Biochemist: A lysine on the target, the vertebrate protein SEC13 homolog, draws in both the nanobody's framework and its CDR3.

Target: IGCNAVSWGPVMAPMGGGTPQGPCGQKPIRRFVSGGCDNLVKIWREKDGQWVEEQKLEAHSDWVRDVAWAPSIGLPISTIASCAQDGRVYVWRCEDPSGSSWVAKLLHKFGDVVWHVSWSITGSILAVSGGDNRVTLWQESQQGQWVCVSDVDKSPDGSDDQP

Starting nanobody: QVKLQESGGGLVQPGGSLRLSCASSVPIFSIDSMGWYRQAPGKQRELVAGINSGGNTNYADSVKGRFTISRDDAKNTVFLQMNSLTTEDTAVYYCNAEVTRGTTPMEYWGQGTQVTVSS

Predicted complex (target, then binder):
């Protein structure tokens, strides 16, 4: 069955220090993320001219509809968002310089299919859209809690839902 | 490892109200999402209402405007206020908690509490 979405990660410089870092002639690290109908978020890395599956992230319980890799602002933190038929949005983070140690956080359980996720240019805000014609904007608090900071096309006065 | 205990169910007349409670054995601020599901006889379990650790809520269309989910972090308890009940709300209501450990989602359920709306 199919892959529904892909998103490029930022190009990463190889880490300095130990023997494997090889400073001369070393290629930048290239990755992308995919999400599809196997319910998996997969991270792919270019290695020796070939693309290999580096990580298989297993949190969604139904088709992954979209994935988005947050832009890097020079920090060694990788952040990915995913959304799915299961109504869930996960945020995946890797603070490990090697790119191997990912953790997940459930951002929100929407209760209906979530179709799209998109990061702001700085990676600080995640836009989420679903089947109810609403777009919500999300930001992580200093305590690591995801909070909806805006609900686009939602009116507290009930403008379009007056029967 | 997360234990959830529901209370507050019972028999109520149509148009009435009930308040369900779900007490957690661990601090609820450390849980990514909590919520209420329900299952009527012969039907699939469905999400009724959810609340994330930041306090943001969602509701099934069938209960919007009638049900309110809330949390009290000091009491480690999540509540579901159910107003304007109809016979179609009759179900076993289950408390649910979702947390991640590394990349592994962990999901916990209570034993359920019966809500019966009948004249």
């Amino acid at each position: 069955i199919g892959c529904n979405a892909v998103s490029w990660g930022p190009v990463m410089a190889p880490m300095g220090g130990g023997t494997p870092q090889g400073p001369c002639g070393q290629k930048p690290i290239r990755r992308f993320v995919s999400g599809g109908c196997d319910n998996l978020v997969k991270i792919w890395r270019e290695k020796d001219g070939q693309w290999v599956e580096e990580q298989k992230l297993e949190a969604h319980s139904d088709w992954v509809r979209d994935v988005a890799w947050a832009p890097s602002i020079g920090l060694p933190i990788s952040t990915i968002a995913s959304c799915a038929q299961d109504g869930r949005v996960y945020v995946w983070r890797c603070e490990d310089p090697s790119g191997s140690s990912w953790v997940a956080k459930l951002l929100h359980k929407f209760g209906d299919v979530v179709w799209h996720v998109s990061w702001s240019i700085t990676g600080s805000i995640l836009a989420v859209s679903g089947g109810d014609n609403r777009v919500t904007l999300w930001q992580e608090s200093q305590q690591g809690q995801w909070v909806c900071v805006s609900d686009v096309d939602k009116s507290p006065d009930g403008s379009d839902d007056q029967p | 490892q997360v234990k959830l205990q529901e209370s507050g169910g019972g028999l109520v007349q149509p148009g009435g109200s009930l308040r369900l409670s779900c007490a957690s054995s661990v601090p609820i601020f450390s849980i990514d999402s909590m919520g209420w599901y329900r299952q009527a006889p012969g039907k699939q379990r469905e999400l009724v209402a959810g609340i994330n650790s930041g306090g943001n809520t969602n509701y099934a269309d069938s209960v919007k405007g009638r049900f309110t989910i809330s949390r009290d972090d000091a009491k480690n308890t999540v509540f579901l206020q159910m107003n304007s009940l109809t016979t179609e709300d009759t179900a076993v209501y289950y408390c649910n908690a979702e947390v991640t450990r590394g990349t592994t989602p962990m999901e916990y359920w209570g034993q359920g509490t019966q809500v019966t709306v009948s004249s």

Structural biologist: That is K109, on a surface made mostly of strands. All structures and binding changes here are computed, with nothing measured at the bench. Numbering runs sequentially along each chain, rather than by an antibody scheme.

Biochemist: What does the binder swap N56T do, in CDR2?

Structural biologist: N56 rests against target W138, V147 and C148, hydrogen-bonding to C148's backbone. The swap is computed to be favorable, giving our working design. Threonine keeps that bond and trades V147 for H108; its methyl group may suit these aromatic neighbors.

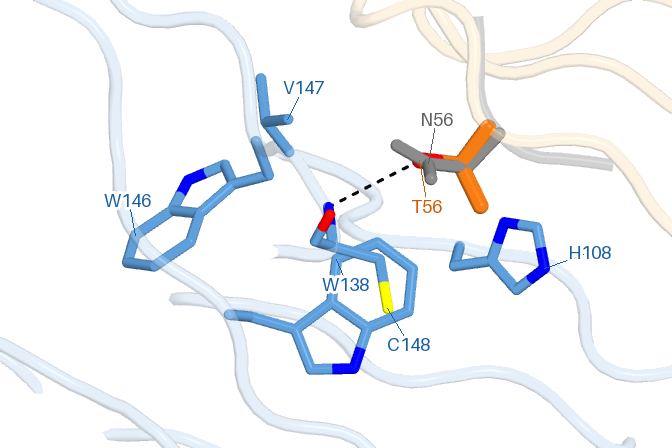
N56T near target H108, W138 and C148, with the old side chain gray, the new orange and target residues blue. The close-ups each come from a single predicted structure, whose polar contacts are dashed; the description keeps to bonds found in a majority of the models.

Biochemist: And F29M, D32Y and T56R together?

Structural biologist: F29 grazes target Q145, D32 forms a salt bridge with K105 and bonds to L106's backbone, and T56 sits against C148. The set is predicted to destabilize the complex greatly. No reliable pose emerges, leaving the culprit unclear.

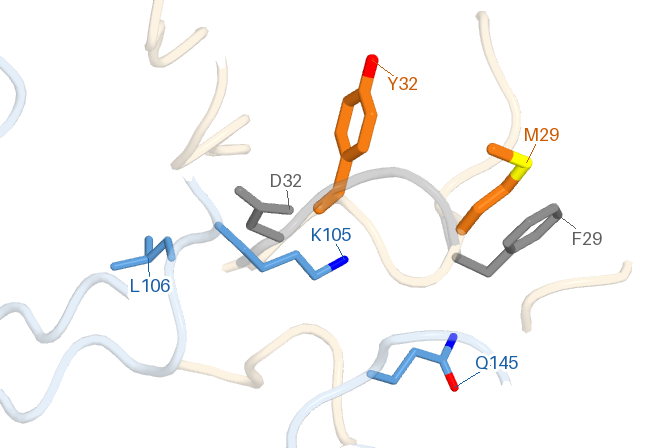
D32Y and F29M overlaid on the earlier pose, near target K105, L106 and Q145.

Biochemist: What about D32I with T100W?

Structural biologist: D32 holds target K105 and L106; T100, in CDR3, touches Y90 and bonds to A104's backbone. This pair is computed to be highly unfavorable. The model cannot place the binder confidently, perhaps because both polar side chains are gone.

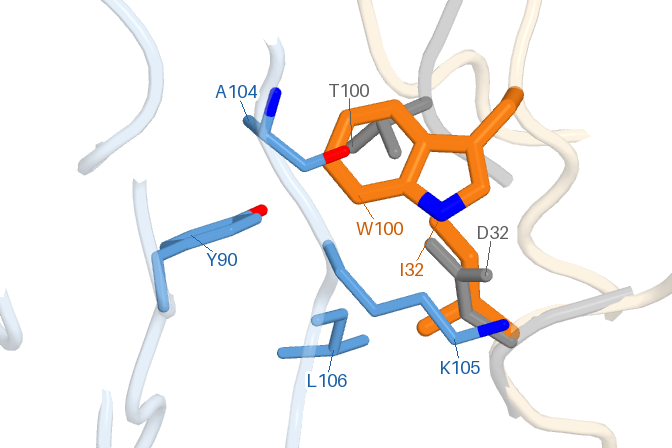
T100W and D32I overlaid on the earlier pose, near target Y90, A104, K105 and L106.

Biochemist: P105V by itself?

Structural biologist: Binder P105 lies against target A59. Valine is predicted to destabilize the complex severely. The pose becomes uncertain, which one small contact hardly explains; proline may help shape CDR3.

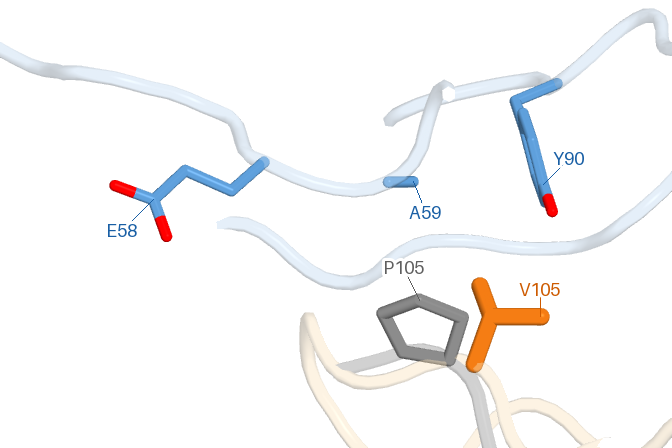
P105V near target E58, A59 and Y90.

Biochemist: How do N52D and E98D fare?

Structural biologist: N52 bonds to the target backbone at L107 and W146, while E98 forms salt bridges with R88 and K109. The round is computed to be very unfavorable, with no dependable pose. Losing asparagine's hydrogen-bond donor or glutamate's reach could each be responsible.

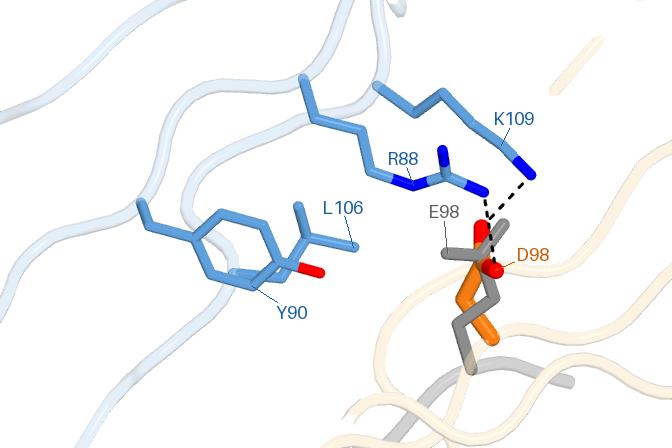
E98D near target R88, L106 and K109.

Biochemist: Suppose we take D32E alone.

Structural biologist: D32 pairs with target K105 and bonds to L106's backbone. Lengthening it is predicted to destabilize the complex. Glutamate touches both residues and keeps the backbone bond, but loses the salt bridge, the probable cost.

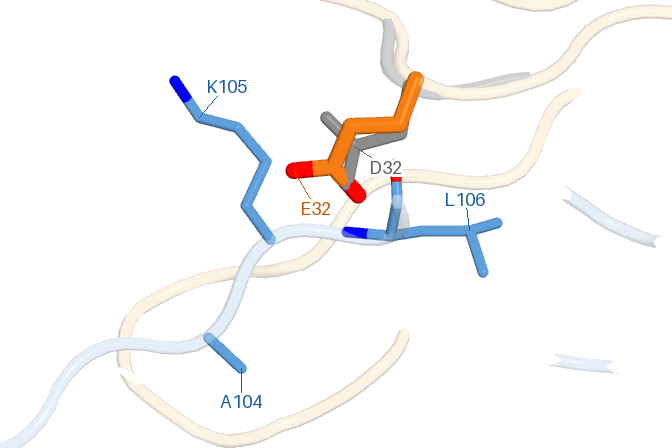
D32E near target K105 and L106.

Biochemist: And D32E alongside S33W and T104K?

Structural biologist: D32 has those same partners, S33 only brushes target L106 and K109, and T104 has no lasting contact. Together they are predicted to stabilize the complex, so all three join the working design. W33 lies against L106, H108 and K109 and bonds to K109's backbone, although binder N96 and E98 lose some contact with that lysine. K104 finds no steady partner. The ring plausibly fills spare room, but no round isolates it.

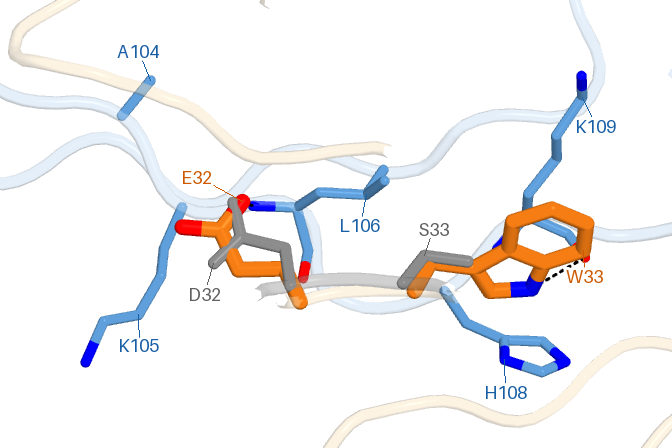
D32E and S33W near target K105, L106, H108 and K109.

Biochemist: What happens with S53R and N58D?

Structural biologist: The backbone of S53 bonds to target Q145, and N58 bonds to K109's backbone. The combination is computed to be unfavorable. D58 trades its bond for a salt bridge with R134, while R53 approaches target K105, where like charges may repel.

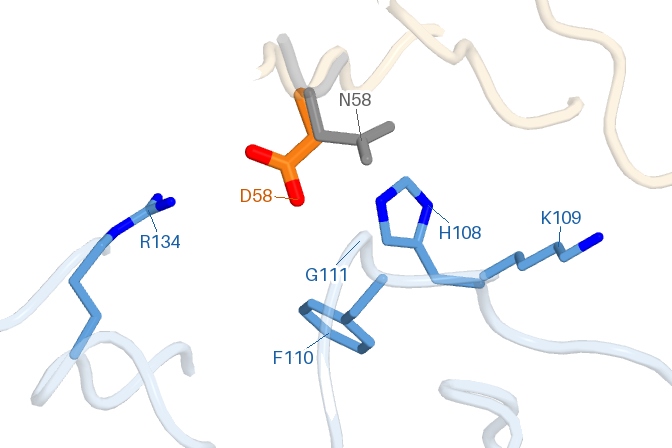
N58D near target K109, F110 and R134.

Biochemist: S53Q, then?

Structural biologist: S53 starts with its backbone bond to target Q145. Glutamine is computed to be roughly neutral, so serine stays. Q53 touches Q145 and hydrogen-bonds to K105, apparently an even exchange.

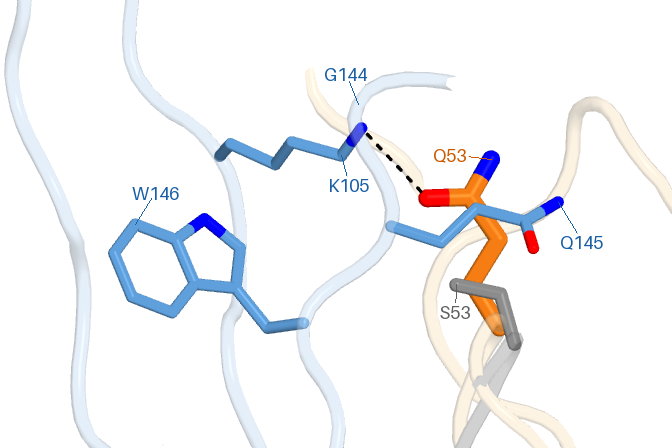
S53Q near target K105 and Q145.

Biochemist: How about F29Y with G54V?

Structural biologist: F29 now leans on target Q143 and Q145, and G54 skims Q145 through V147. These swaps are predicted to destabilize the complex sharply. Y29 has little contact, and V54 meets Q145 and V147, while binder N52 loses its bond to L107 and both E32 and W33 lose packing. Valine may push the binder out of position.

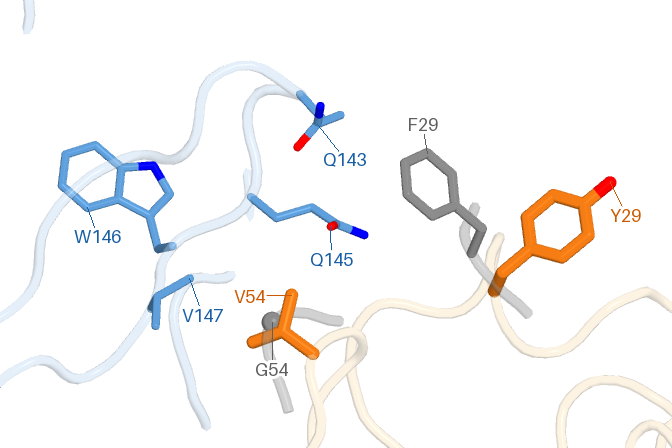
G54V and F29Y near target Q143, Q145 and V147.

Biochemist: And F29S with S53Y?

Structural biologist: F29 rests on target Q143 and Q145, and S53 bonds to Q145. The result is computed to be strongly unfavorable. S29 loses steady contact, while Y53 touches Q145 and bonds to K105 and G144's backbone. Added bonds guarantee nothing.

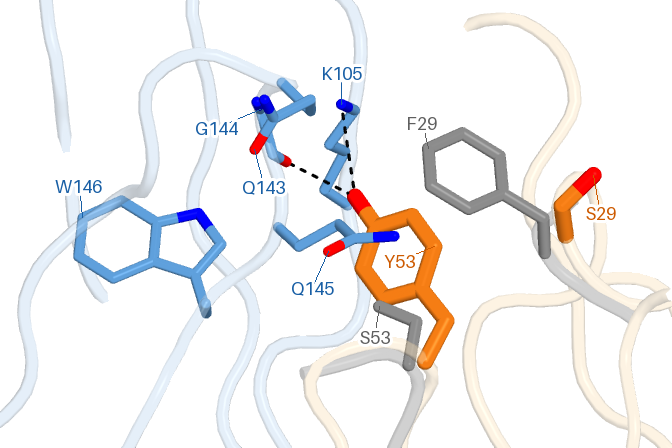
S53Y and F29S near target K105, Q143, G144 and Q145.

Biochemist: What does F29S do alone?

Structural biologist: It removes the ring lying on target Q143 and Q145, and is predicted to leave stability about unchanged. F29 stays. Serine merely grazes Q145, so that packing seems dispensable, pointing to S53Y, or the pairing, in the previous round.

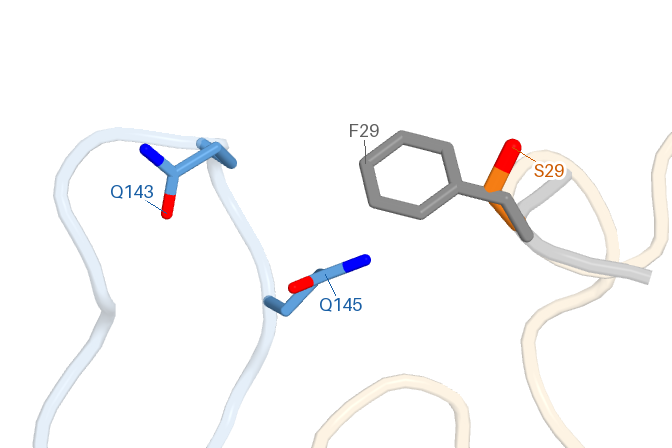
F29S near target Q143 and Q145.

Biochemist: Take E32D, W33S and P105L.

Structural biologist: E32 touches target K105 and L106, W33 spans L106, H108 and K109, and P105 meets A59. The trio is computed to be unfavorable. D32 regains its salt bridge, binder L105 reaches R88 and Y90, and N58, N96 and E98 recover contacts, but S33 hardly touches anything. Losing the ring may outweigh those gains, though losing proline could contribute.

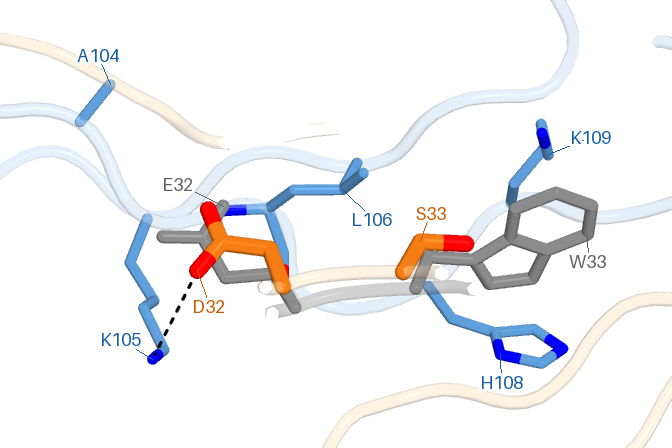
E32D and W33S near target K105, L106, H108 and K109.

Biochemist: What of T100L and T103F?

Structural biologist: T100 touches target Y90 and bonds to A104's backbone; T103 lies on W92. A large destabilization of the complex is predicted. L100 additionally reaches K105, and F103 reaches L57 and W102, but binder residues 100, 102 and 32 lose their bonds to target backbone. The bulk probably pries CDR3 off the strand.

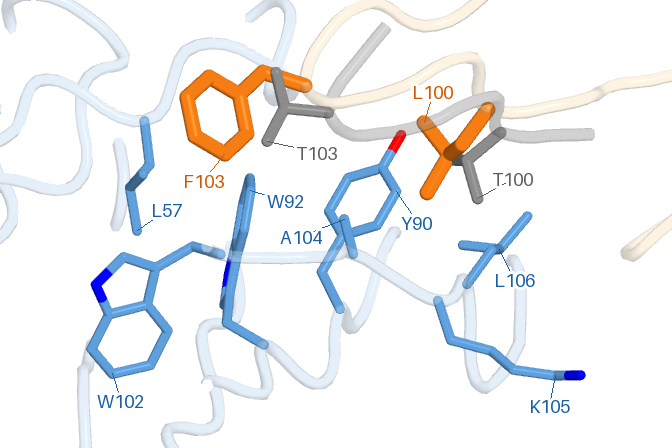
T103F and T100L near target L57, Y90, W92, W102 and A104.

Biochemist: N58W with V99T?

Structural biologist: N58 bonds to target K109's backbone, and V99 has no consistent partner. The pair is computed to be favorable and enters the working design. W58 gives up the bond to lie on F110 and G111, while T99 still lacks steady contact. Aromatic packing is the likelier cause, though the swaps aren't separated.

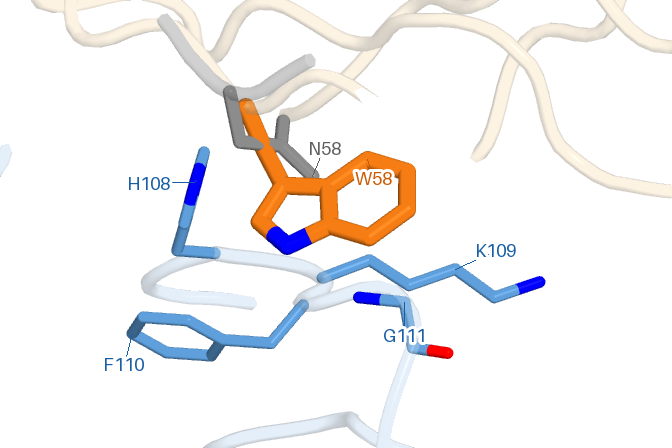
N58W near target K109, F110 and G111.

Biochemist: And E107D?

Structural biologist: Binder E107 only just reaches target R88 here. Shortening it is computed to be about neutral, so glutamate remains. D107 loses that contact, which presumably matters little. W33's bond to K109 and E98's packing on L106 also lapse, without evident cost.

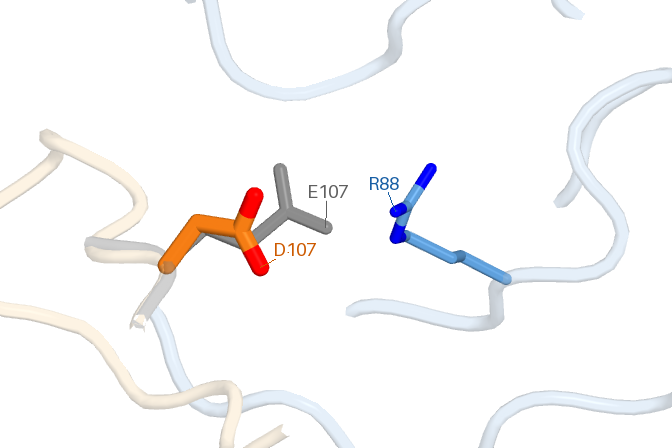
E107D near target R88.

Biochemist: What about S53W with G102P?

Structural biologist: S53 touches target Q145, and G102 bonds backbone to backbone with A104. This round is predicted to destabilize the complex. W53 meets G144 and Q145, but P102 loses contact and T103 leaves target W102. Proline has no backbone NH to donate, a plausible part of the loss.

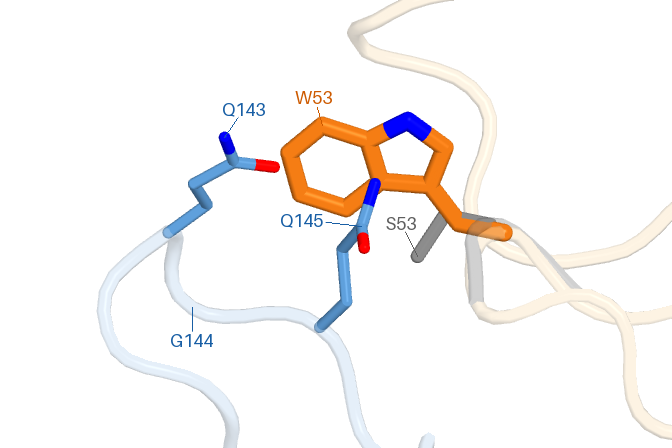
S53W near target G144 and Q145.

Biochemist: Which design comes out best?

Structural biologist: The one carrying D32E, S33W, N56T, N58W, V99T and T104K. Its predicted binding is far better than the start's, with a confidently modelled interface.

Final nanobody: QVKLQESGGGLVQPGGSLRLSCASSVPIFSIEWMGWYRQAPGKQRELVAGINSGGTTWYADSVKGRFTISRDDAKNTVFLQMNSLTTEDTAVYYCNAETTRGTKPMEYWGQGTQVTVSS

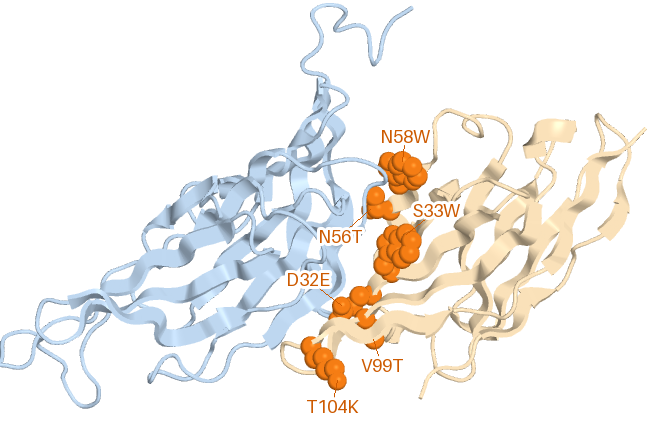
The final complex, target pale blue and binder pale orange, with side chains changed from the start as orange spheres.

Biochemist: So what does this target want?

Structural biologist: The predictions favor hydrogen bonds to its backbone, with aromatic rings in selected places. Binder E32, N52, T56, T100 and G102 bond to target L106, L107 and W146, C148 and A104. Around target K109, the best design has tryptophan at 33, tyrosine at 37 and glutamate at 98, which also pairs with R88. Tryptophan at 58 covers F110, threonine at 103 meets W92 and W102, and proline at 105 rests on A59. Position 32 seems to suit an acid, while 29 and 107 tolerate smaller side chains.

The predictions disfavor valine at 105 and, with less certainty because the swaps come in groups, arginine or aromatics at 53 and extra bulk at 54, 100, 102 or 103. New packing tends not to pay when several backbone bonds are lost for it.